Client: The site on this response regulator receiver protein from Desulfobacterales mixes greasy side chains with amides and charges, across helices and a loop. How can a nanobody cover the greasy parts without stranding the polar ones?

The target sequence is: MQTIIVADDDTNLRTMLRQILEIENYHVIEADNGQKVIDYVNEHPVDLVITDLIMPKKEGIETINELSKLFPDLPIFAMSGACMTDSKLYLEIAKKLGVVQTFLKPFDINEMLNAVKSVL

The starting nanobody is: QVQLQESGGGLVQPGGSLRLSCAASGDISRINLMGWYRQSPGKQRELVATISDNGYTYHVYSVKGRFTISRENAKNAWYLQMNSLKPEDTGVYYCHAYLEGGEQSWGQGTQVTVSS

Predicted starting complex, target first:
Amino acid sequence: MQTIIVADDDTNLRTMLRQILEIENYHVIEADNGQKVIDYVNEHPVDLVITDLIMPKKEGIETINELSKLFPDLPIFAMSGACMTDSKLYLEIAKKLGVVQTFLKPFDINEMLNAVKSVL
Amino acid sequence: QVQLQESGGGLVQPGGSLRLSCAASGDISRINLMGWYRQSPGKQRELVATISDNGYTYHVYSVKGRFTISRENAKNAWYLQMNSLKPEDTGVYYCHAYLEGGEQSWGQGTQVTVSS
């Protein structure tokens, strides 16, 4: 069973994404900040990280940068729900750090599910 | 276990409306997430809308503004109001329950056909 971390401080979206991914038979770990993502990946095997770019304590960009250095083979998806200008800038930065796919909120969950299946 | 039964499908013209109903029985207090899925001929089943046990709703972009998922707690029933129907909405619509503990339940499906 493959393990996915879903990191987002929006509790409703994060919980819904977990439940939908569990329907697809993934093991899902929820995180509400980037430090929890880093802590978990350092102690447990993880197959995919799906992270929002704007989170309290440790921003998603910082998390992606650290994961890319420590775990270069770990696929990462990035989400952003900031205003259009900030969202596009943040997603471009995430692409340069090596994320596999980016999602501008609001996005189609079916598109994310297809992307998950393609990398796992 | 939870048992689900859909109703309300049918044939409509483009621009028409249908209301799908999903009646649940059994261990319904264990339901964490209810959803409507659809399957068009030759395609994989896809999510249409969900509603959580706390009332949070999500609709995919292709139906947002046209479809509305809702719950009527007194009847243990969930609905999908479908307005401004398009030929692309044609398919078999399934009610789905995700239960506490990871168990899932699916309805048998109801056919929706949008054509002139």

Consultant: We can take it step by step, comparing each variant with the baseline, the best design so far. All structures and binding changes here come from a model's predictions, not from measurement. Numbering is sequential along each chain, not an antibody scheme, and substitutions are always in the nanobody.

Client: What about N32->D, L33->V and Y98->F together? In CDR1, N32 grazes target Q19 and L33 packs against it. In CDR3, Y98 lies against target Q19 and E22, hydrogen bonding to E22.

Consultant: The combination is predicted to impair binding severely, leaving no reliable pose. Losing the tyrosine hydroxyl may matter, but the three substitutions cannot be separated.

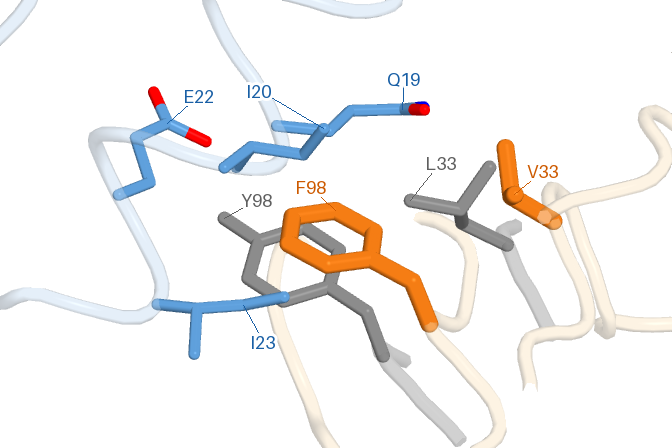
Y98->F and L33->V near target Q19, I20, E22 and I23, with old side chains gray, new ones orange and target residues blue. Dashes in these pictures mark polar contacts in a single prediction; the text goes by what most predictions agree on, which may be fewer bonds.

Client: And Y56->H? This CDR2 tyrosine rests on target N12 and M16.

Consultant: Predicted binding is greatly impaired, and the nanobody has no convincing placement. A smaller, more polar ring probably covers that surface less well.

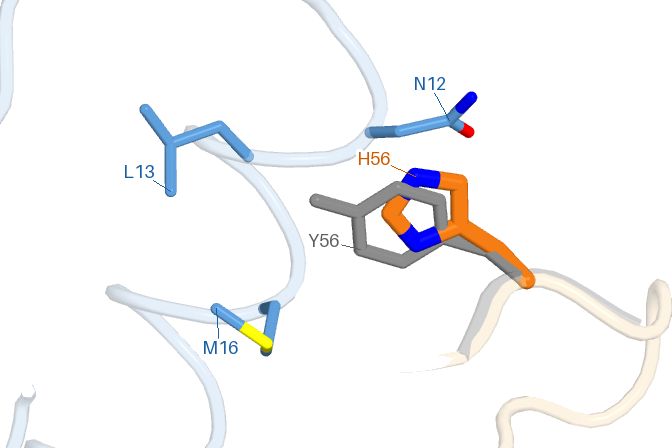
Y56->H, overlaid on the earlier pose, near target N12, L13 and M16.

Client: Suppose we combine Y56->W, Y58->G and Y98->V. Besides the Y56 and Y98 contacts, this involves CDR2's Y58, which packs on target M16 and I109 and hydrogen bonds to the backbone of F107 and I109.

Consultant: That is predicted to impair binding sharply, with no dependable pose. Glycine and valine remove two contacting rings, so tryptophan cannot be judged separately.

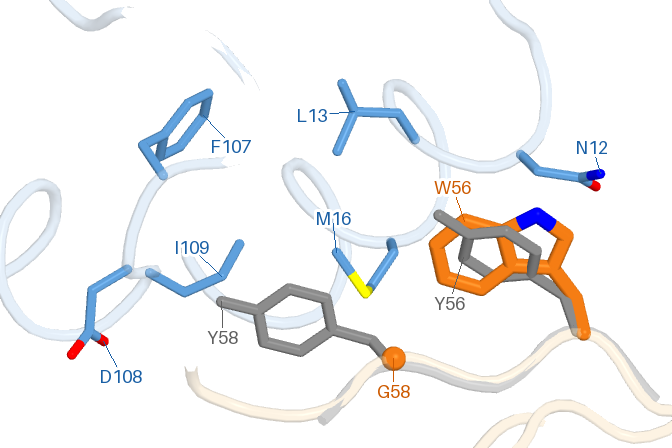
Y56->W and Y58->G, overlaid on the earlier pose, near target N12, M16, F107 and I109.

Client: What does S52->N do? That CDR2 serine has no lasting contact with the target.

Consultant: It is predicted to improve binding, and joins the baseline. N52 hydrogen bonds to target N12, presumably because the longer amide reaches a partner that serine cannot.

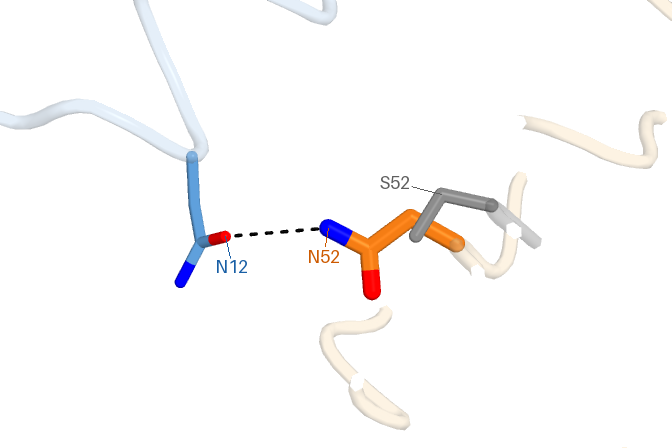
S52->N beside target N12.

Client: How about N32->Y, N52->I and Y58->R? N32 brushes target Q19, N52 bonds to N12, and Y58 links M16 with the loop backbone.

Consultant: The model predicts badly impaired binding and cannot settle on a pose. Isoleucine cannot keep the amide's hydrogen bond, and arginine brings charge to a greasy patch. Either could contribute, as could Y32.

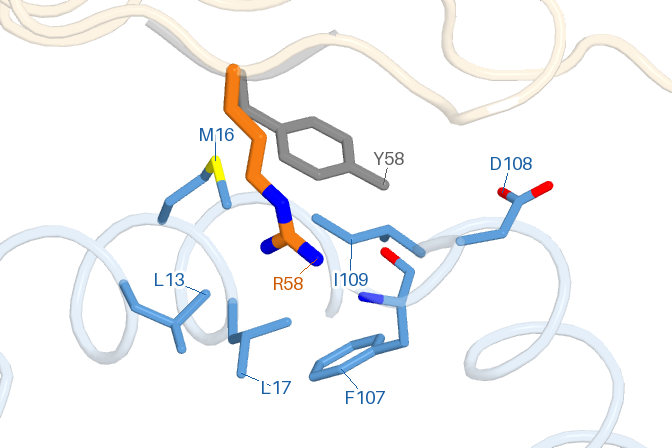
Y58->R, overlaid on the earlier pose, near target M16, F107, D108 and I109.

Client: What happens with Q104->E in CDR3, where the glutamine packs against target I23?

Consultant: Binding is predicted to be heavily impaired. E104 finds no stable contact and the nanobody shifts. Its Y56 picks up target L13, but H96 leaves I23 and Y98 stops packing on E22. Repulsion from target E22 is a plausible cause.

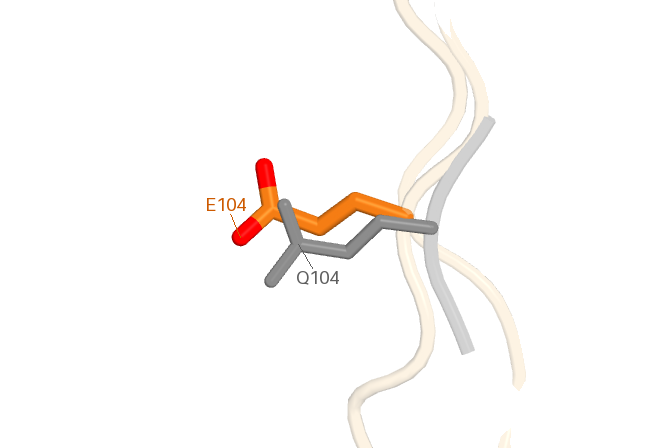
Q104->E, with the old binder overlaid on the new pose and no target residue close enough to draw.

Client: And Y58->F? The tyrosine touches target M16 and I109 and bonds to the loop backbone.

Consultant: This is predicted to impair binding greatly. F58 still packs on both side chains, but the hydrogen bonds to target F107 and I109 vanish. Only the hydroxyl is removed, so it appears to be an anchor that packing cannot replace.

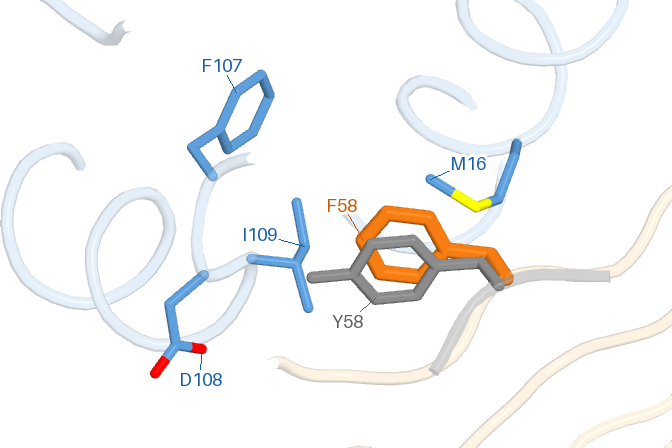
Y58->F near target M16, F107, D108 and I109.

Client: Consider I28->V, M34->I and Y98->L. Neither CDR1 residue steadily touches the target. Baseline Y98 packs on target Q19 and E22 and hydrogen bonds to R18 and E22.

Consultant: The set is predicted to impair binding. V28 and I34 stay out of contact, while L98 packs on target Q19 and I23 without the tyrosine's hydrogen bonds. Nanobody Q104 gains a bond to the I23 backbone, but N52 loses its bond to N12. The lost polar contacts may outweigh the gain.

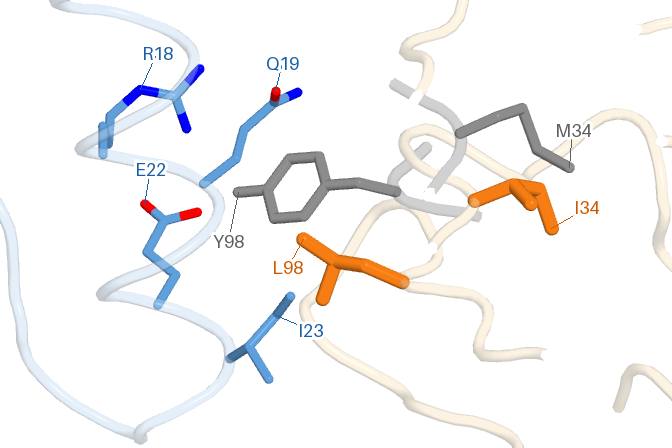
Y98->L and M34->I, with target R18, Q19, E22 and I23.

Client: What about Y98->L alone, replacing that same partner of target R18, Q19 and E22?

Consultant: Here the predicted impairment is large. The same contacts come and go, so leucine seems not to make up for the lost hydrogen bonds in this baseline. The contacts do not explain why the CDR1 substitutions soften the loss.

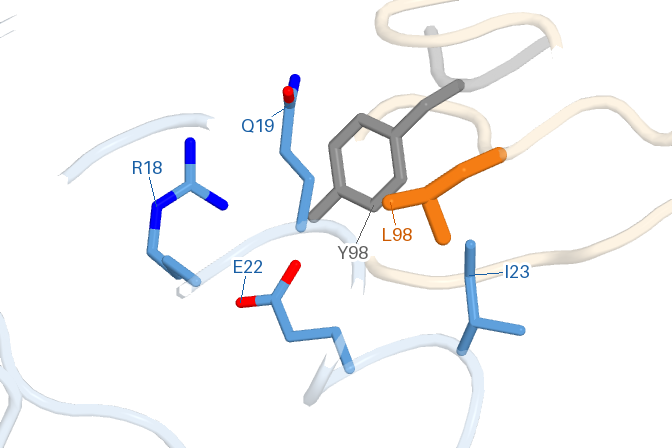
Y98->L near target R18, Q19, E22 and I23.

Client: And L33->I, where leucine leans on target Q19?

Consultant: It is predicted to impair binding drastically, and no trustworthy pose emerges. The two are isomers, so shape is the likely issue: branching next to the backbone may fit poorly here.

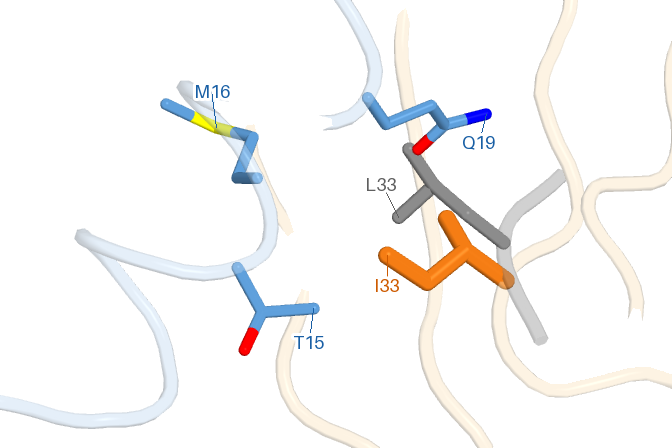
L33->I near target T15, M16 and Q19.

Client: How does Y98->K fare, given the tyrosine's bonds to target R18 and E22?

Consultant: The prediction is impaired binding, though less so than with leucine alone. K98 forms a salt bridge with target E22 and packs on E22 and I23. The nanobody's N32 backbone bonds to Q19, and N52 trades target N12 for Q19 and M16. Pairing with the acid may partly offset the lost bonds.

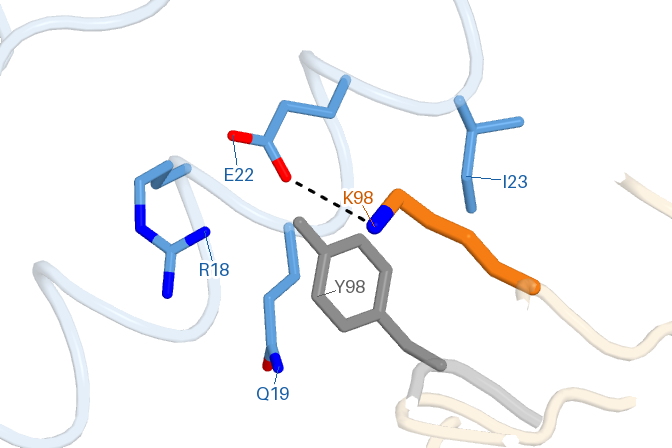
Y98->K near target R18, Q19, E22 and I23.

Client: Take N52->D, N54->D and Y56->K, all in CDR2. N52 bonds to target N12, N54 skims it, and Y56 covers N12 and M16.

Consultant: Together they are predicted to impair binding severely, without a credible pose. These target residues are uncharged and may offer little to three new charges, though no single cause is isolated.

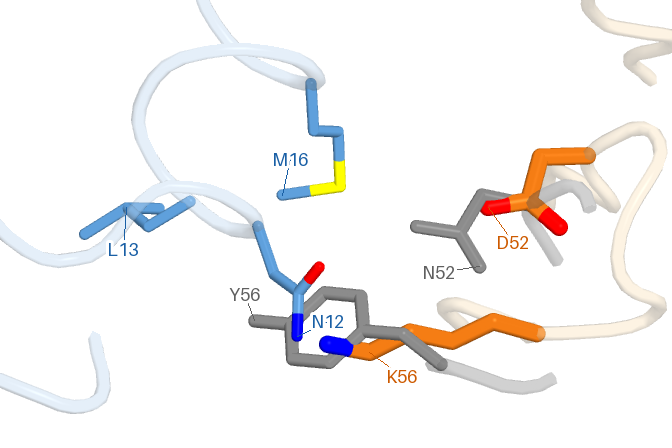
Y56->K and N52->D near target N12, L13 and M16.

Client: What of T50->L, Y56->R and Y98->V? T50 in CDR2 just reaches target M16, Y56 covers N12 and M16, and Y98 meets R18, Q19 and E22.

Consultant: Predicted binding is strongly impaired and the placement is uncertain. Losing both rings could account for it, or L50 might crowd the interface.

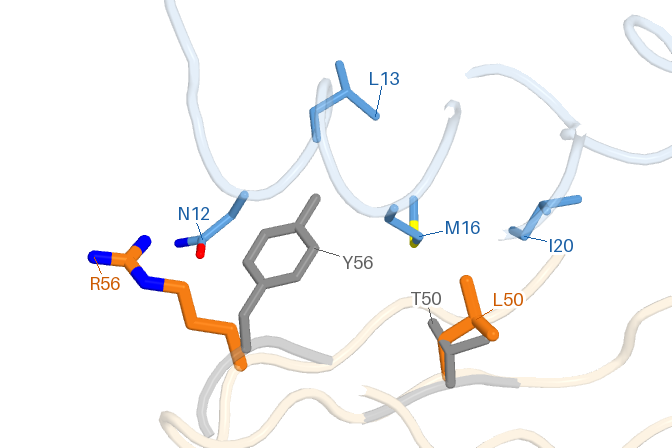
Y56->R and T50->L, overlaid on the earlier pose, near target N12, L13, M16 and I20.

Client: And N32->Q, L33->W and Y98->L? All three old residues meet target Q19, N32 only faintly, and Y98 also holds R18 and E22.

Consultant: This combination is predicted to improve binding, and all three enter the baseline. W33 spreads over target N12, T15, M16 and Q19 and hydrogen bonds to T15. Q32 makes no regular contact, and L98 packs on Q19. Nanobody Y37 gains target I23, T50 packs on M16, and L47 leaves I109 and N110 for I20.

The broad indole ring, with its hydrogen bond donor, is a plausible driver, but no variant isolates it. Since Y98->L alone is unfavorable in the predictions, its effect may depend on its neighbors.

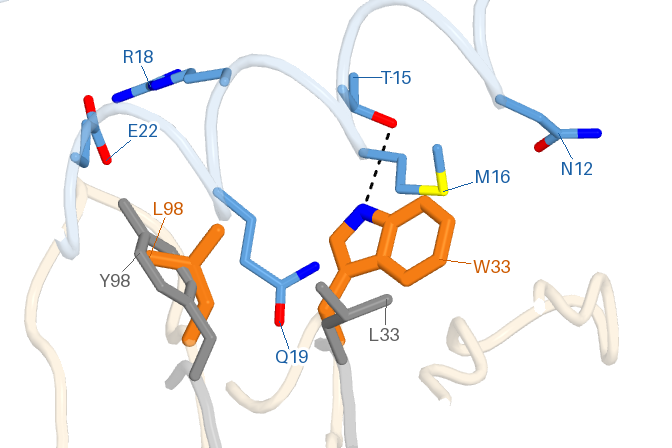
L33->W and Y98->L near target N12, T15, M16, Q19 and E22.

Client: What about Q104->R? The glutamine now only grazes target E22 and I23.

Consultant: The model predicts improved binding, so R104 is carried forward. It forms a salt bridge with target E22 and bonds to the Q19 backbone, although nanobody H96 stops packing on Q19. A long, positive side chain seems to suit this acid, consistent with the earlier glutamate result.

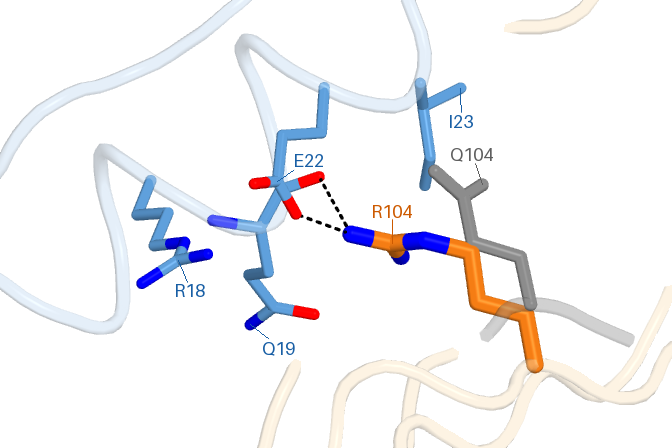
Q104->R near target R18, Q19, E22 and I23.

Client: Suppose we make W33->M, Y56->T and R104->Q. W33 covers target T15, M16 and Q19, Y56 rests on N12, and R104 holds E22 and the Q19 backbone.

Consultant: That is predicted to impair binding greatly, with no well-defined pose. Two rings and a salt bridge go at once, and each may share the blame.

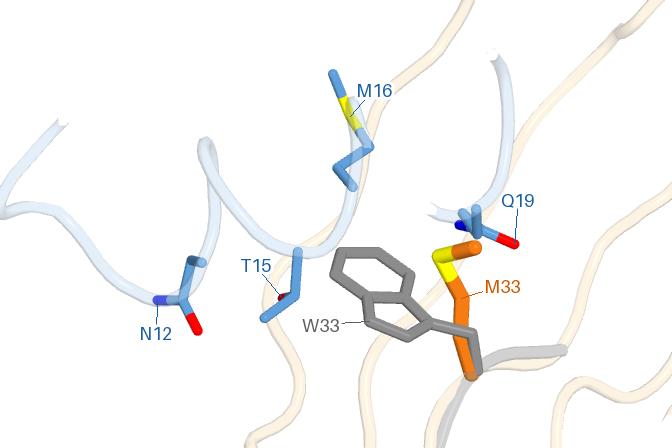
W33->M, overlaid on the earlier pose, near target N12, T15, M16 and Q19.

Client: And Y58->L? The tyrosine still packs on target M16 and I109 and bonds to the F107 and I109 backbone.

Consultant: A large impairment of binding is predicted, and the pose is unresolved. Like phenylalanine, leucine probably suffers from having no hydroxyl for the loop.

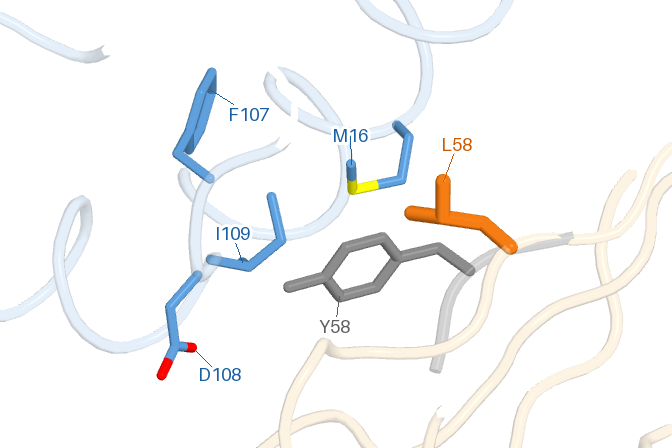
Y58->L near target M16, F107, D108 and I109.

Client: Which design comes out best overall?

Consultant: The one carrying N32->Q, L33->W, S52->N, Y98->L and Q104->R. Its modelled interface is confident, and it is predicted to bind far better than the start.

Its sequence is: QVQLQESGGGLVQPGGSLRLSCAASGDISRIQWMGWYRQSPGKQRELVATINDNGYTYHVYSVKGRFTISRENAKNAWYLQMNSLKPEDTGVYYCHALLEGGERSWGQGTQVTVSS

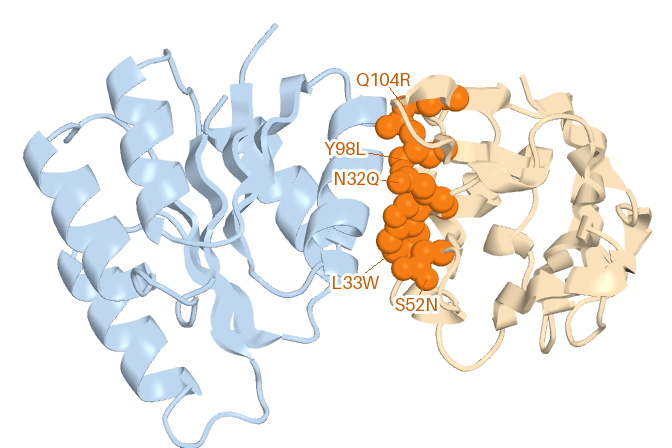
The final complex, with the target pale blue, the binder pale orange and side chains that differ from the start as orange spheres.

Client: So what does this target want from a binder?

Consultant: The predictions favor aromatic cover with well-placed hydrogen bonds. Nanobody Y58 packs on target M16 and I109 while its hydroxyl holds the loop backbone, with framework Y61 alongside on P106, F107 and D108. On the helix, they favor an amide at nanobody position 52 and tyrosine at 56 for target N12, and a positive side chain at 104 for E22. W33, with its companion substitutions, spans target T15, M16 and Q19. Nanobody Y37, H96 and W106 surround target I23, and L47 covers I20.

They disfavor losing the hydroxyl at nanobody position 58, histidine at 56, isoleucine at 33 and an acid at 104. Replacing Y98 is favored only in the combination with Q32 and W33.